# Designing a minibinder against an IrrE N-terminal-like protein

The target was an IrrE N-terminal-like domain-containing protein from Nocardioides.

Target sequence: MVSRWNPWRAVARRPDVTVVFDDPGEGNVGILDLRTRTITLCPTLLQDERRSTLTHELVHLERGSPCAPGDWEEREVARIAAGRIIPLPALVEAVKWSDHLEEQALELWVDEDTVRVRLRHLTDRERAELSQARAARDGLETSDGPTLAP

Starting binder: LSRLTEELLEIIREELKEVQEEKPLTAQELENIVQKLLQRINYNVAAEEEGENFIIRLIAPNGRMERIEVPRTSSYEEIVRRVEEALRKLQ

Predicted structure:
């Protein structure tokens, strides 16, 4: 059984951090208050969105940085969060399953933007591993019979 | 509890039983099994070890949370009973 990184377990290990479900206000899906160390998540988020949003706010917390849309810091936080919630072995399995971003996000249990960010920031080694995994998959896709996922 | 929830609890029971018959449960195994099943009713789950206990948190879709504390030596039956009890409070 391969363990998936779990932002809820990360929160549980931080007794100084509080997570609440409430309207974050101003059209946000989540916010972090650095002073109170409180993360507020919009209660209407789907599970994949919650996992992605919570991970993003936890990275802000670890870096001591406030959210600022369009900021270099926001892009860096997004890169780190995507790498944390999508470790390379999980990403390899998702791309073996499908080349469609939608299906990858479903398999990884994150939102599509998180997958997109992860794929944008591959190291050379990671890119090579994904290329090898896709090549191996493509060599095997000639199997007979019904297939539930292309 | 709904019929789906009762079915999920039975699957959780069976999977925990199988693991516990081979070796003592770890918090990670407990979390994986419970999260895998309760995500189907849109719950979030976290488990960890604290001293001689498992601490299990169930977070309902509306954000309400229940904290379960059981000895790490608890049987799968006791763990499932405590999870069911927490789900009834969260409904």
């Amino acid at each position: 059984m391969v363990s998936r990184w779990n932002p809820w377990r990360a929160v549980a290990r931080r007794p100084d951090v509080t997570v609440v479900f409430d309207d974050p206000g101003e059209g946000n899906v989540g916010i972090l208050d650095l002073r109170t160390r409180t993360i507020t998540l919009c209660p209407t988020l789907l599970q994949d969105e919650r996992r992605s949003t919570l991970t993003h706010e936890l990275v802000h917390l670890e870096r001591g940085s406030p959210c600022a849309p369009g900021d270099w810091e926001e892009r860096e936080v997004a890169r780190i969060a995507a790498g944390r919630i999508i470790p390379l072995p999980a990403l390899v399995e998702a791309v073996k399953w499908s080349d469609h971003l939608e299906e990858q996000a479903l398999e990884l249990w994150v939102d599509e933007d998180t997958v997109r960010v992860r794929l944008r920031h591959l190291t050379d080694r990671e890119r090579a591993e994904l290329s090898q995994a896709r090549a191996a998959r493509d060599g095997l896709e000639t199997s007979d019979g019904p297939t539930l996922a292309p | 509890l709904s019929r789906l929830t009762e079915e999920l609890l039975e699957i959780i029971r069976e999977e925990l039983k199988e693991v516990q018959e081979e070796k003592p449960l770890t918090a990670q195994e407990l979390e994986n099994i419970v999260q895998k099943l309760l995500q189907r009713i849109n719950y979030n789950v976290a488990a960890e070890e604290e001293g001689e206990n498992f601490i299990i948190r169930l977070i309902a879709p509306n954000g309400r949370m229940e904290r379960i504390e059981v000895p790490r030596t608890s049987s799968y039956e006791e763990i499932v009973r405590r999870v069911e009890e927490a789900l009834r409070k969260l409904q």

All structures and binding outcomes described here were computed predictions, not measurements.

## The second helix and the loops

The first candidate combined Glu31Met, Pro61Ala and Gly63Tyr. In the binder's second helix, Glu31 had hydrogen-bonded to target Asn6 and formed a salt bridge with target Arg9. Pro61, in a loop, had no lasting contact, and Gly63, in the third strand, grazed target Phe21. Taken together, the substitutions appeared to disfavor predicted binding strongly. No reliable pose emerged. Losing the carboxylate was a plausible cause, but the effects could not be separated.

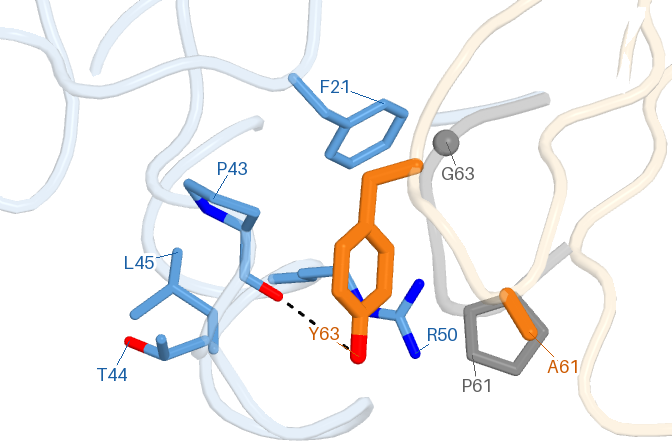
Gly63Tyr and Pro61Ala near target Phe21, Pro43 and Arg50, with old side chains gray, new ones orange and target residues blue. Here and below, any dashes link polar atoms that lie close in one sampled model; a bond that most other predictions lack is treated as absent in the text.

Tyr43Arg changed a binder loop residue whose backbone had hydrogen-bonded to target Gln47. The binder bearing it was predicted to stick to the target less well than the running best, still the starting design. The complex could not be modelled with confidence. A backbone bond does not require tyrosine, so the ring may instead have supported the loop's shape.

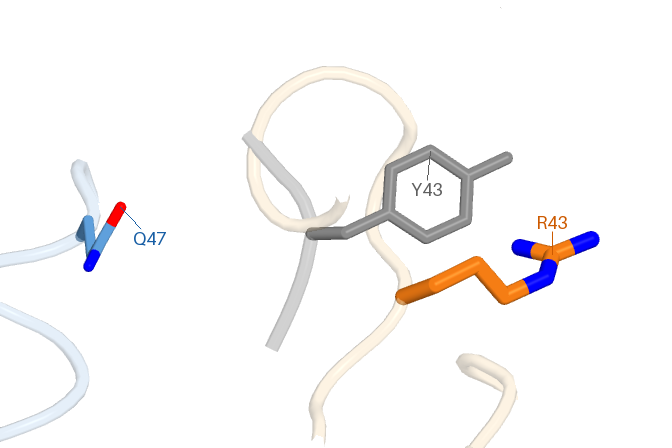
Tyr43Arg beside target Gln47.

Leu58Ile altered a second-strand residue with no persistent target contact. I would call it neutral for predicted binding. Isoleucine also stayed clear of the target, and exchanging similar hydrophobic side chains probably disturbed little. Leu58 was retained.

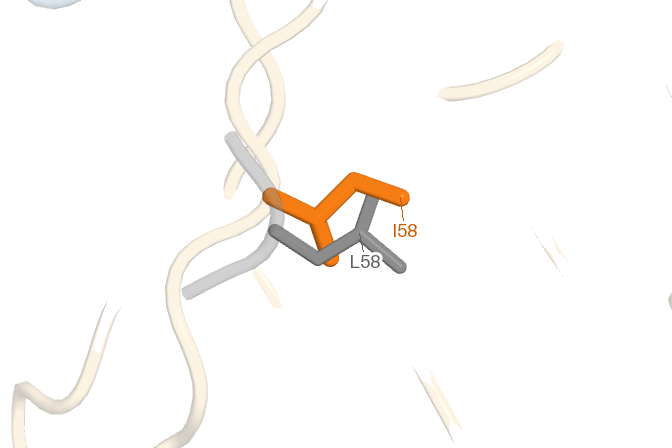
Leu58Ile, with no target residue close enough to be drawn.

## Around the target's N-terminus and Phe21

Asn32Asp added a negative charge to the second helix, where asparagine had only brushed target Met1. With it introduced, the predicted affinity rose, and this candidate became the running best. Asp32 rested against Met1. Because aspartate is nearly the same shape as asparagine, the gain probably came from charge, with target Arg4 nearby.

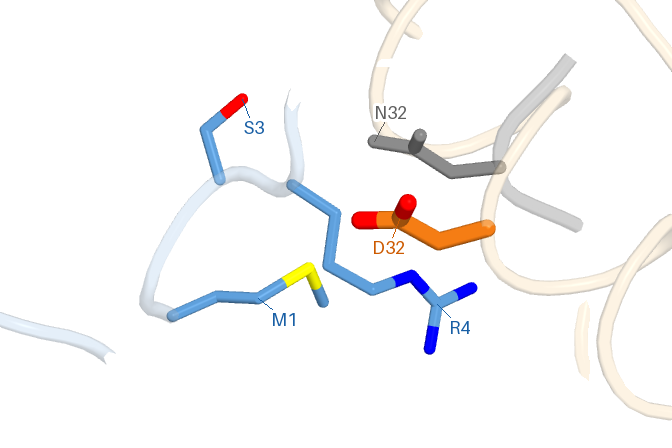
Asn32Asp with target Met1, Ser3 and Arg4.

Gly63Leu placed a branched side chain where glycine had scarcely reached target Phe21. Predicted binding deteriorated relative to the running best. Leu63 packed against target Phe21, Pro43 and Arg50, but binder Asn42 and Tyr43 lost their hydrogen bonds to target Gln47, and binder Ile59 left Phe21. Although other contacts formed, the added bulk seemed to shift the interface unfavorably. Gly63 stayed.

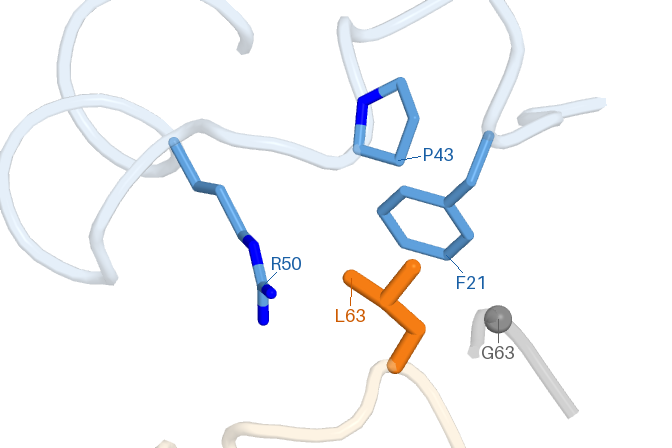
Gly63Leu with target Phe21, Pro43 and Arg50.

Gln28Ser shortened a second-helix residue that had both touched and hydrogen-bonded to target Ser3. The variant was expected to bind much as before. Serine gave up the packing but kept a hydrogen bond, suggesting that a small polar group sufficed here. The substitution was not carried forward.

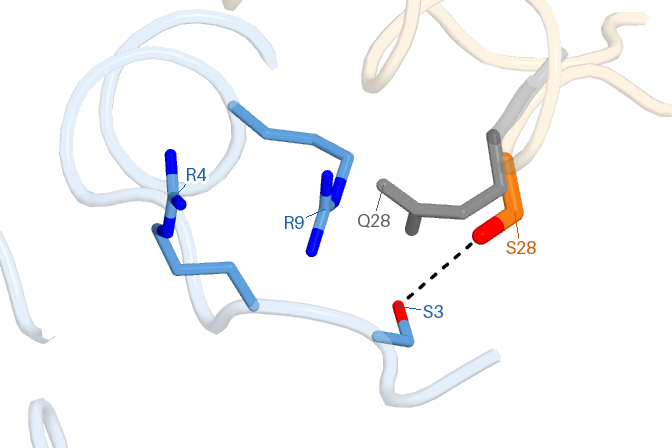
Gln28Ser with target Ser3, Arg4 and Arg9.

Glu31Lys reversed the charge of the binder residue that engaged target Asn6 and Arg9. Taken on its own, it appeared to disfavor binding severely in the prediction. No dependable pose was found. Lysine could not replace glutamate as a hydrogen-bond acceptor, and would probably have repelled Arg9.

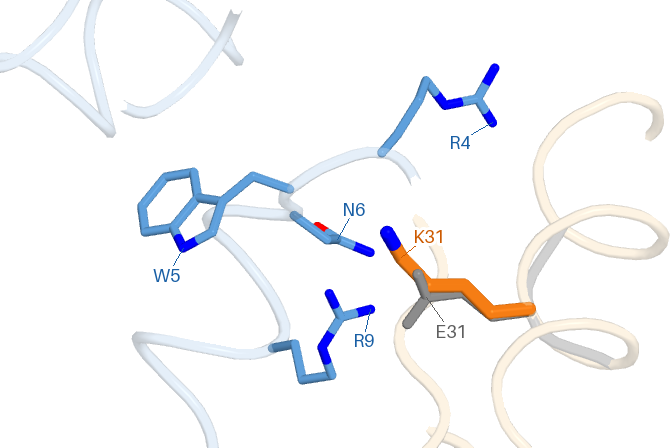
Glu31Lys, laid onto the earlier design's pose, with target Arg4, Trp5, Asn6 and Arg9.

## The first strand and its neighbors

The next candidate carried Glu7Leu, Asn44Asp and Gln91Asn. Glu7, in the first helix, and Gln91, at the C-terminus, had made no sustained target contact. Asn44, in the first strand, had lain against target Trp8 and hydrogen-bonded to target Gln47. This binder was predicted to stick far better than the running best, and it took over with all three substitutions.

Asp44 stayed against Trp8, hydrogen-bonded to it and formed a salt bridge with target Arg50, while Leu7 and Asn91 remained off the interface. Nearby, binder Lys36 met target Trp109 as binder Gln39 moved from Trp109 to Gln47. The salt bridge was an attractive explanation, but Asn44Asp was not tested alone.

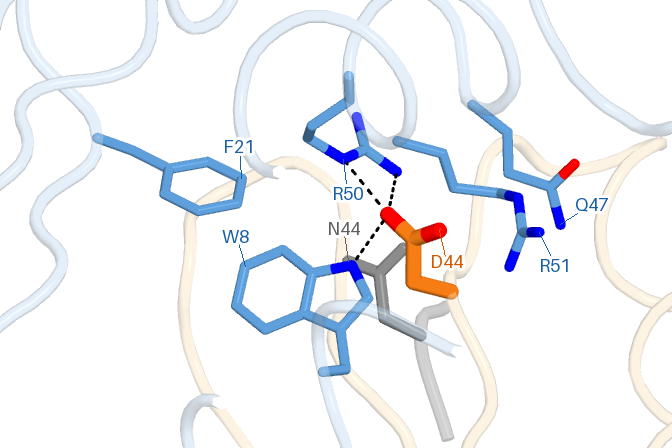
Asn44Asp with target Trp8, Gln47 and Arg50.

Ala46Gly removed a first-strand methyl group that had sat against target Trp8 and Arg9. I would call this substitution neutral for computed binding. Glycine only skimmed target Asn6 and Arg9, and binder Ala47 lost a backbone hydrogen bond to Arg9, while binder Gln35 gained a hydrogen bond to Asn6. The methyl group seemed dispensable, though the running best kept it.

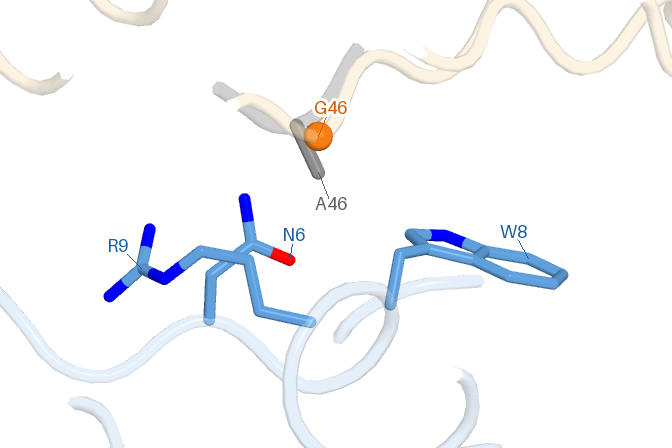
Ala46Gly with target Asn6, Trp8 and Arg9.

Glu29Gly, Glu31Leu and Ala46Met came together. Glu29, in the second helix, had grazed target Met1, Glu31 had held target Asn6 and Arg9, and Ala46 had touched target Trp8 and Arg9. With these introduced, the predicted affinity fell sharply. Met46 packed against Asn6, Trp8 and Arg9, but Gly29 and Leu31 made no lasting contact. Losing Glu31 fitted the earlier results, although glycine could also have destabilized the helix and methionine could have crowded the strand.

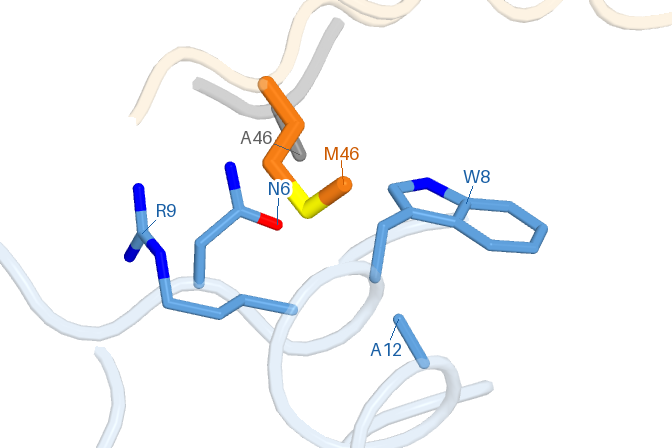
Ala46Met with target Asn6, Trp8, Arg9 and Ala12.

## Around target Gln47 and Trp109

Gln39Lys put a positive charge late in the second helix, where glutamine had rested on target Gln47. Predicted binding improved, and the candidate became the running best. Lys39 kept that contact, reached target Trp109 and formed a salt bridge with target Asp48. Lysine probably suited the site because its hydrocarbon stem could lie against the indole ring while its amine met the carboxylate.

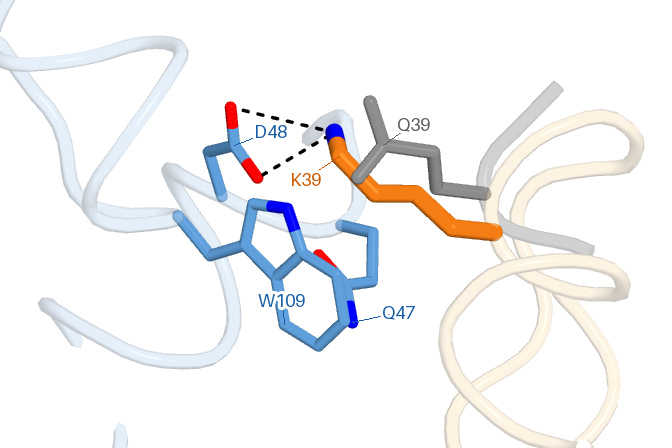
Gln39Lys with target Gln47, Asp48 and Trp109.

Another candidate combined Gln28Asp, Lys39Met and Asp44Asn. Gln28 had engaged target Ser3 and the backbone of target Arg4. Lys39 had contacted target Gln47, Asp48 and Trp109, and Asp44 had engaged target Trp8, Gln47 and Arg50. With these changes in place, the binder was predicted to hold the target about as tightly as before.

Met39 preserved the packing without the salt bridge, Asn44 hydrogen-bonded to Trp8, Gln47 and Arg50, and Asp28 formed a salt bridge with target Arg9. Gains may have offset losses. The running best was unchanged, but the result showed that charges at binder positions 39 and 44 were not indispensable in this combination.

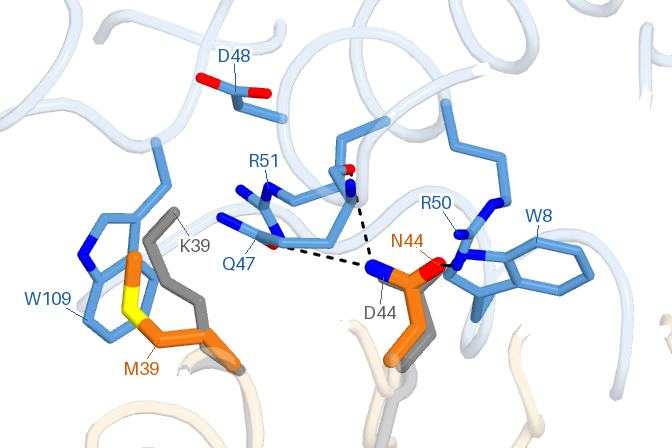
Asp44Asn and Lys39Met with target Trp8, Gln47, Asp48, Arg50 and Trp109.

Gln35His introduced a ring into the second helix, where glutamine had leaned on target Trp109. Taken on its own, it appeared to disfavor predicted binding. His35 hydrogen-bonded to target Gln47 and also touched target Arg51 and Trp109. However, binder Lys36 left Trp109 and binder Asp44 lost its bond to Gln47. The stiffer side chain may have gained its contacts at its neighbors' expense.

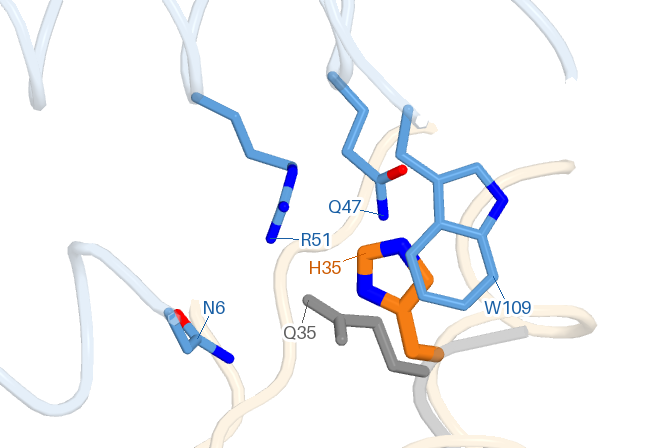
Gln35His with target Gln47, Arg51 and Trp109.

Asp44Ile put a hydrophobic side chain in place of the carboxylate bonded to target Trp8, Gln47 and Arg50. The binder bearing it was predicted to stick far less well than the running best. Ile44 packed against target Trp8, Gln47, Arg51 and Trp109 but could not make side-chain hydrogen bonds. Farther off, binder Asp32 lost a salt bridge with target Arg4. Since both asparagine and aspartate had been accommodated, position 44 seemed to need a small polar group.

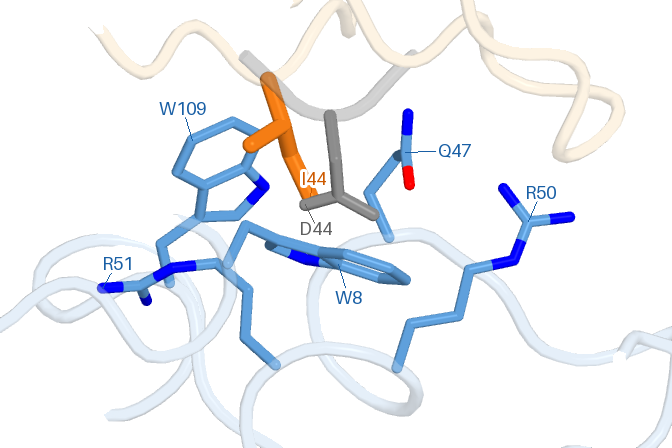
Asp44Ile with target Trp8, Gln47, Arg50, Arg51 and Trp109.

## Around target Arg9 and Ala12

Glu31Asp, Lys39Gln and Ala47Gly were tested together. Glu31 had engaged target Asn6 and Arg9, Lys39 had bridged to target Asp48 while touching target Gln47 and Trp109, and first-strand Ala47 had brushed Arg9. I would call the combination a heavy loser for predicted binding.

Asp31 kept the hydrogen bond and salt bridge but no longer packed on Asn6. Gln39 touched only Gln47, undoing an earlier gain, and the Gly47 backbone hydrogen-bonded to Arg9. A shorter acid and a more flexible strand might have added to the cost, but the contacts did not fully explain its size.

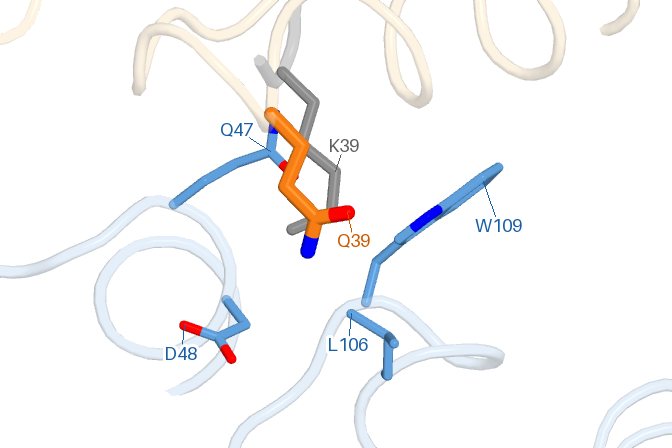
Lys39Gln with target Gln47, Asp48, Leu106 and Trp109.

Arg57His changed a second-strand residue that had rested against target Ala12. With it introduced, the predicted affinity held steady. Histidine made the same contact, which apparently required neither arginine's length nor its full charge. Arg57 was kept.

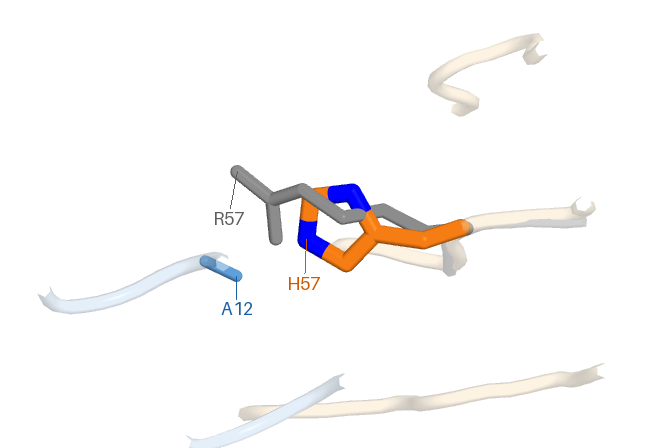
Arg57His beside target Ala12.

Glu31Tyr placed an aromatic ring where the binder's carboxylate had met target Asn6 and Arg9. Predicted binding deteriorated greatly against the running best. Tyr31 only skirted target Asn6, Arg51 and Trp109, and the salt bridge between binder Asp32 and target Arg4 also disappeared. Tyrosine's hydroxyl apparently could not stand in for a well-placed acid.

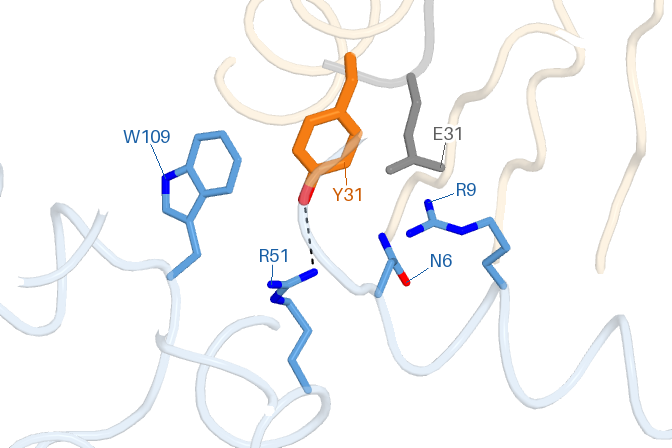
Glu31Tyr with target Asn6, Arg9, Arg51 and Trp109.

## What the predictions favored

The best design overall carried Glu7Leu, Asn32Asp, Gln39Lys, Asn44Asp and Gln91Asn. It was predicted to bind far better than the starting design, with a confidently modelled interface.

Final binder: LSRLTELLLEIIREELKEVQEEKPLTAQELEDIVQKLLKRINYDVAAEEEGENFIIRLIAPNGRMERIEVPRTSSYEEIVRRVEEALRKLN

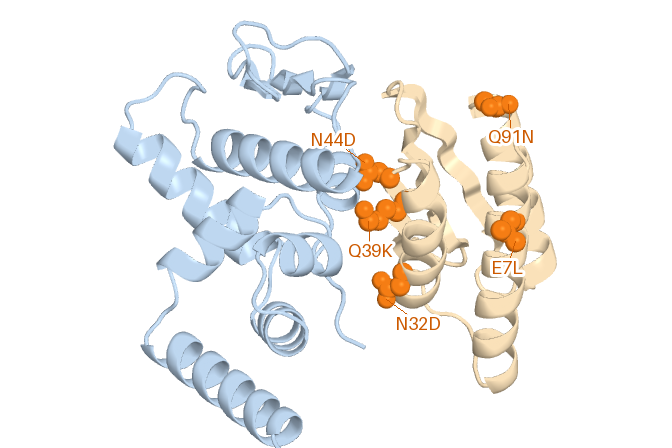
The whole final complex, with the target pale blue, the binder pale orange and side chains that differ from the start shown as orange spheres.

The predictions favored acidic binder residues facing the target's arginines. Glu31, against target Asn6 and Arg9, had the strongest support: every candidate that replaced it fared far worse, although only lysine and tyrosine were tested alone. Aspartate was favored at binder position 32, beside target Arg4. Position 44 suited aspartate or asparagine, able to hydrogen-bond among target Trp8, Gln47 and Arg50. At position 39, lysine was preferred to glutamine, reaching both target Trp109 and Asp48.

The binder's strands supplied further contacts, with the Val45 backbone bonded to target Asn6, Ala46 and Ile59 against target Trp8, and Glu48 paired with target Arg13. Binder positions 28, 46, 57 and 58 tolerated the smaller or similar residues tried singly. The predictions argued against a positive or hydrophobic residue at 31, isoleucine at 44, histidine at 35, arginine at 43 and added bulk at 63. On this surface, they favored well-placed polar partners over additional packing.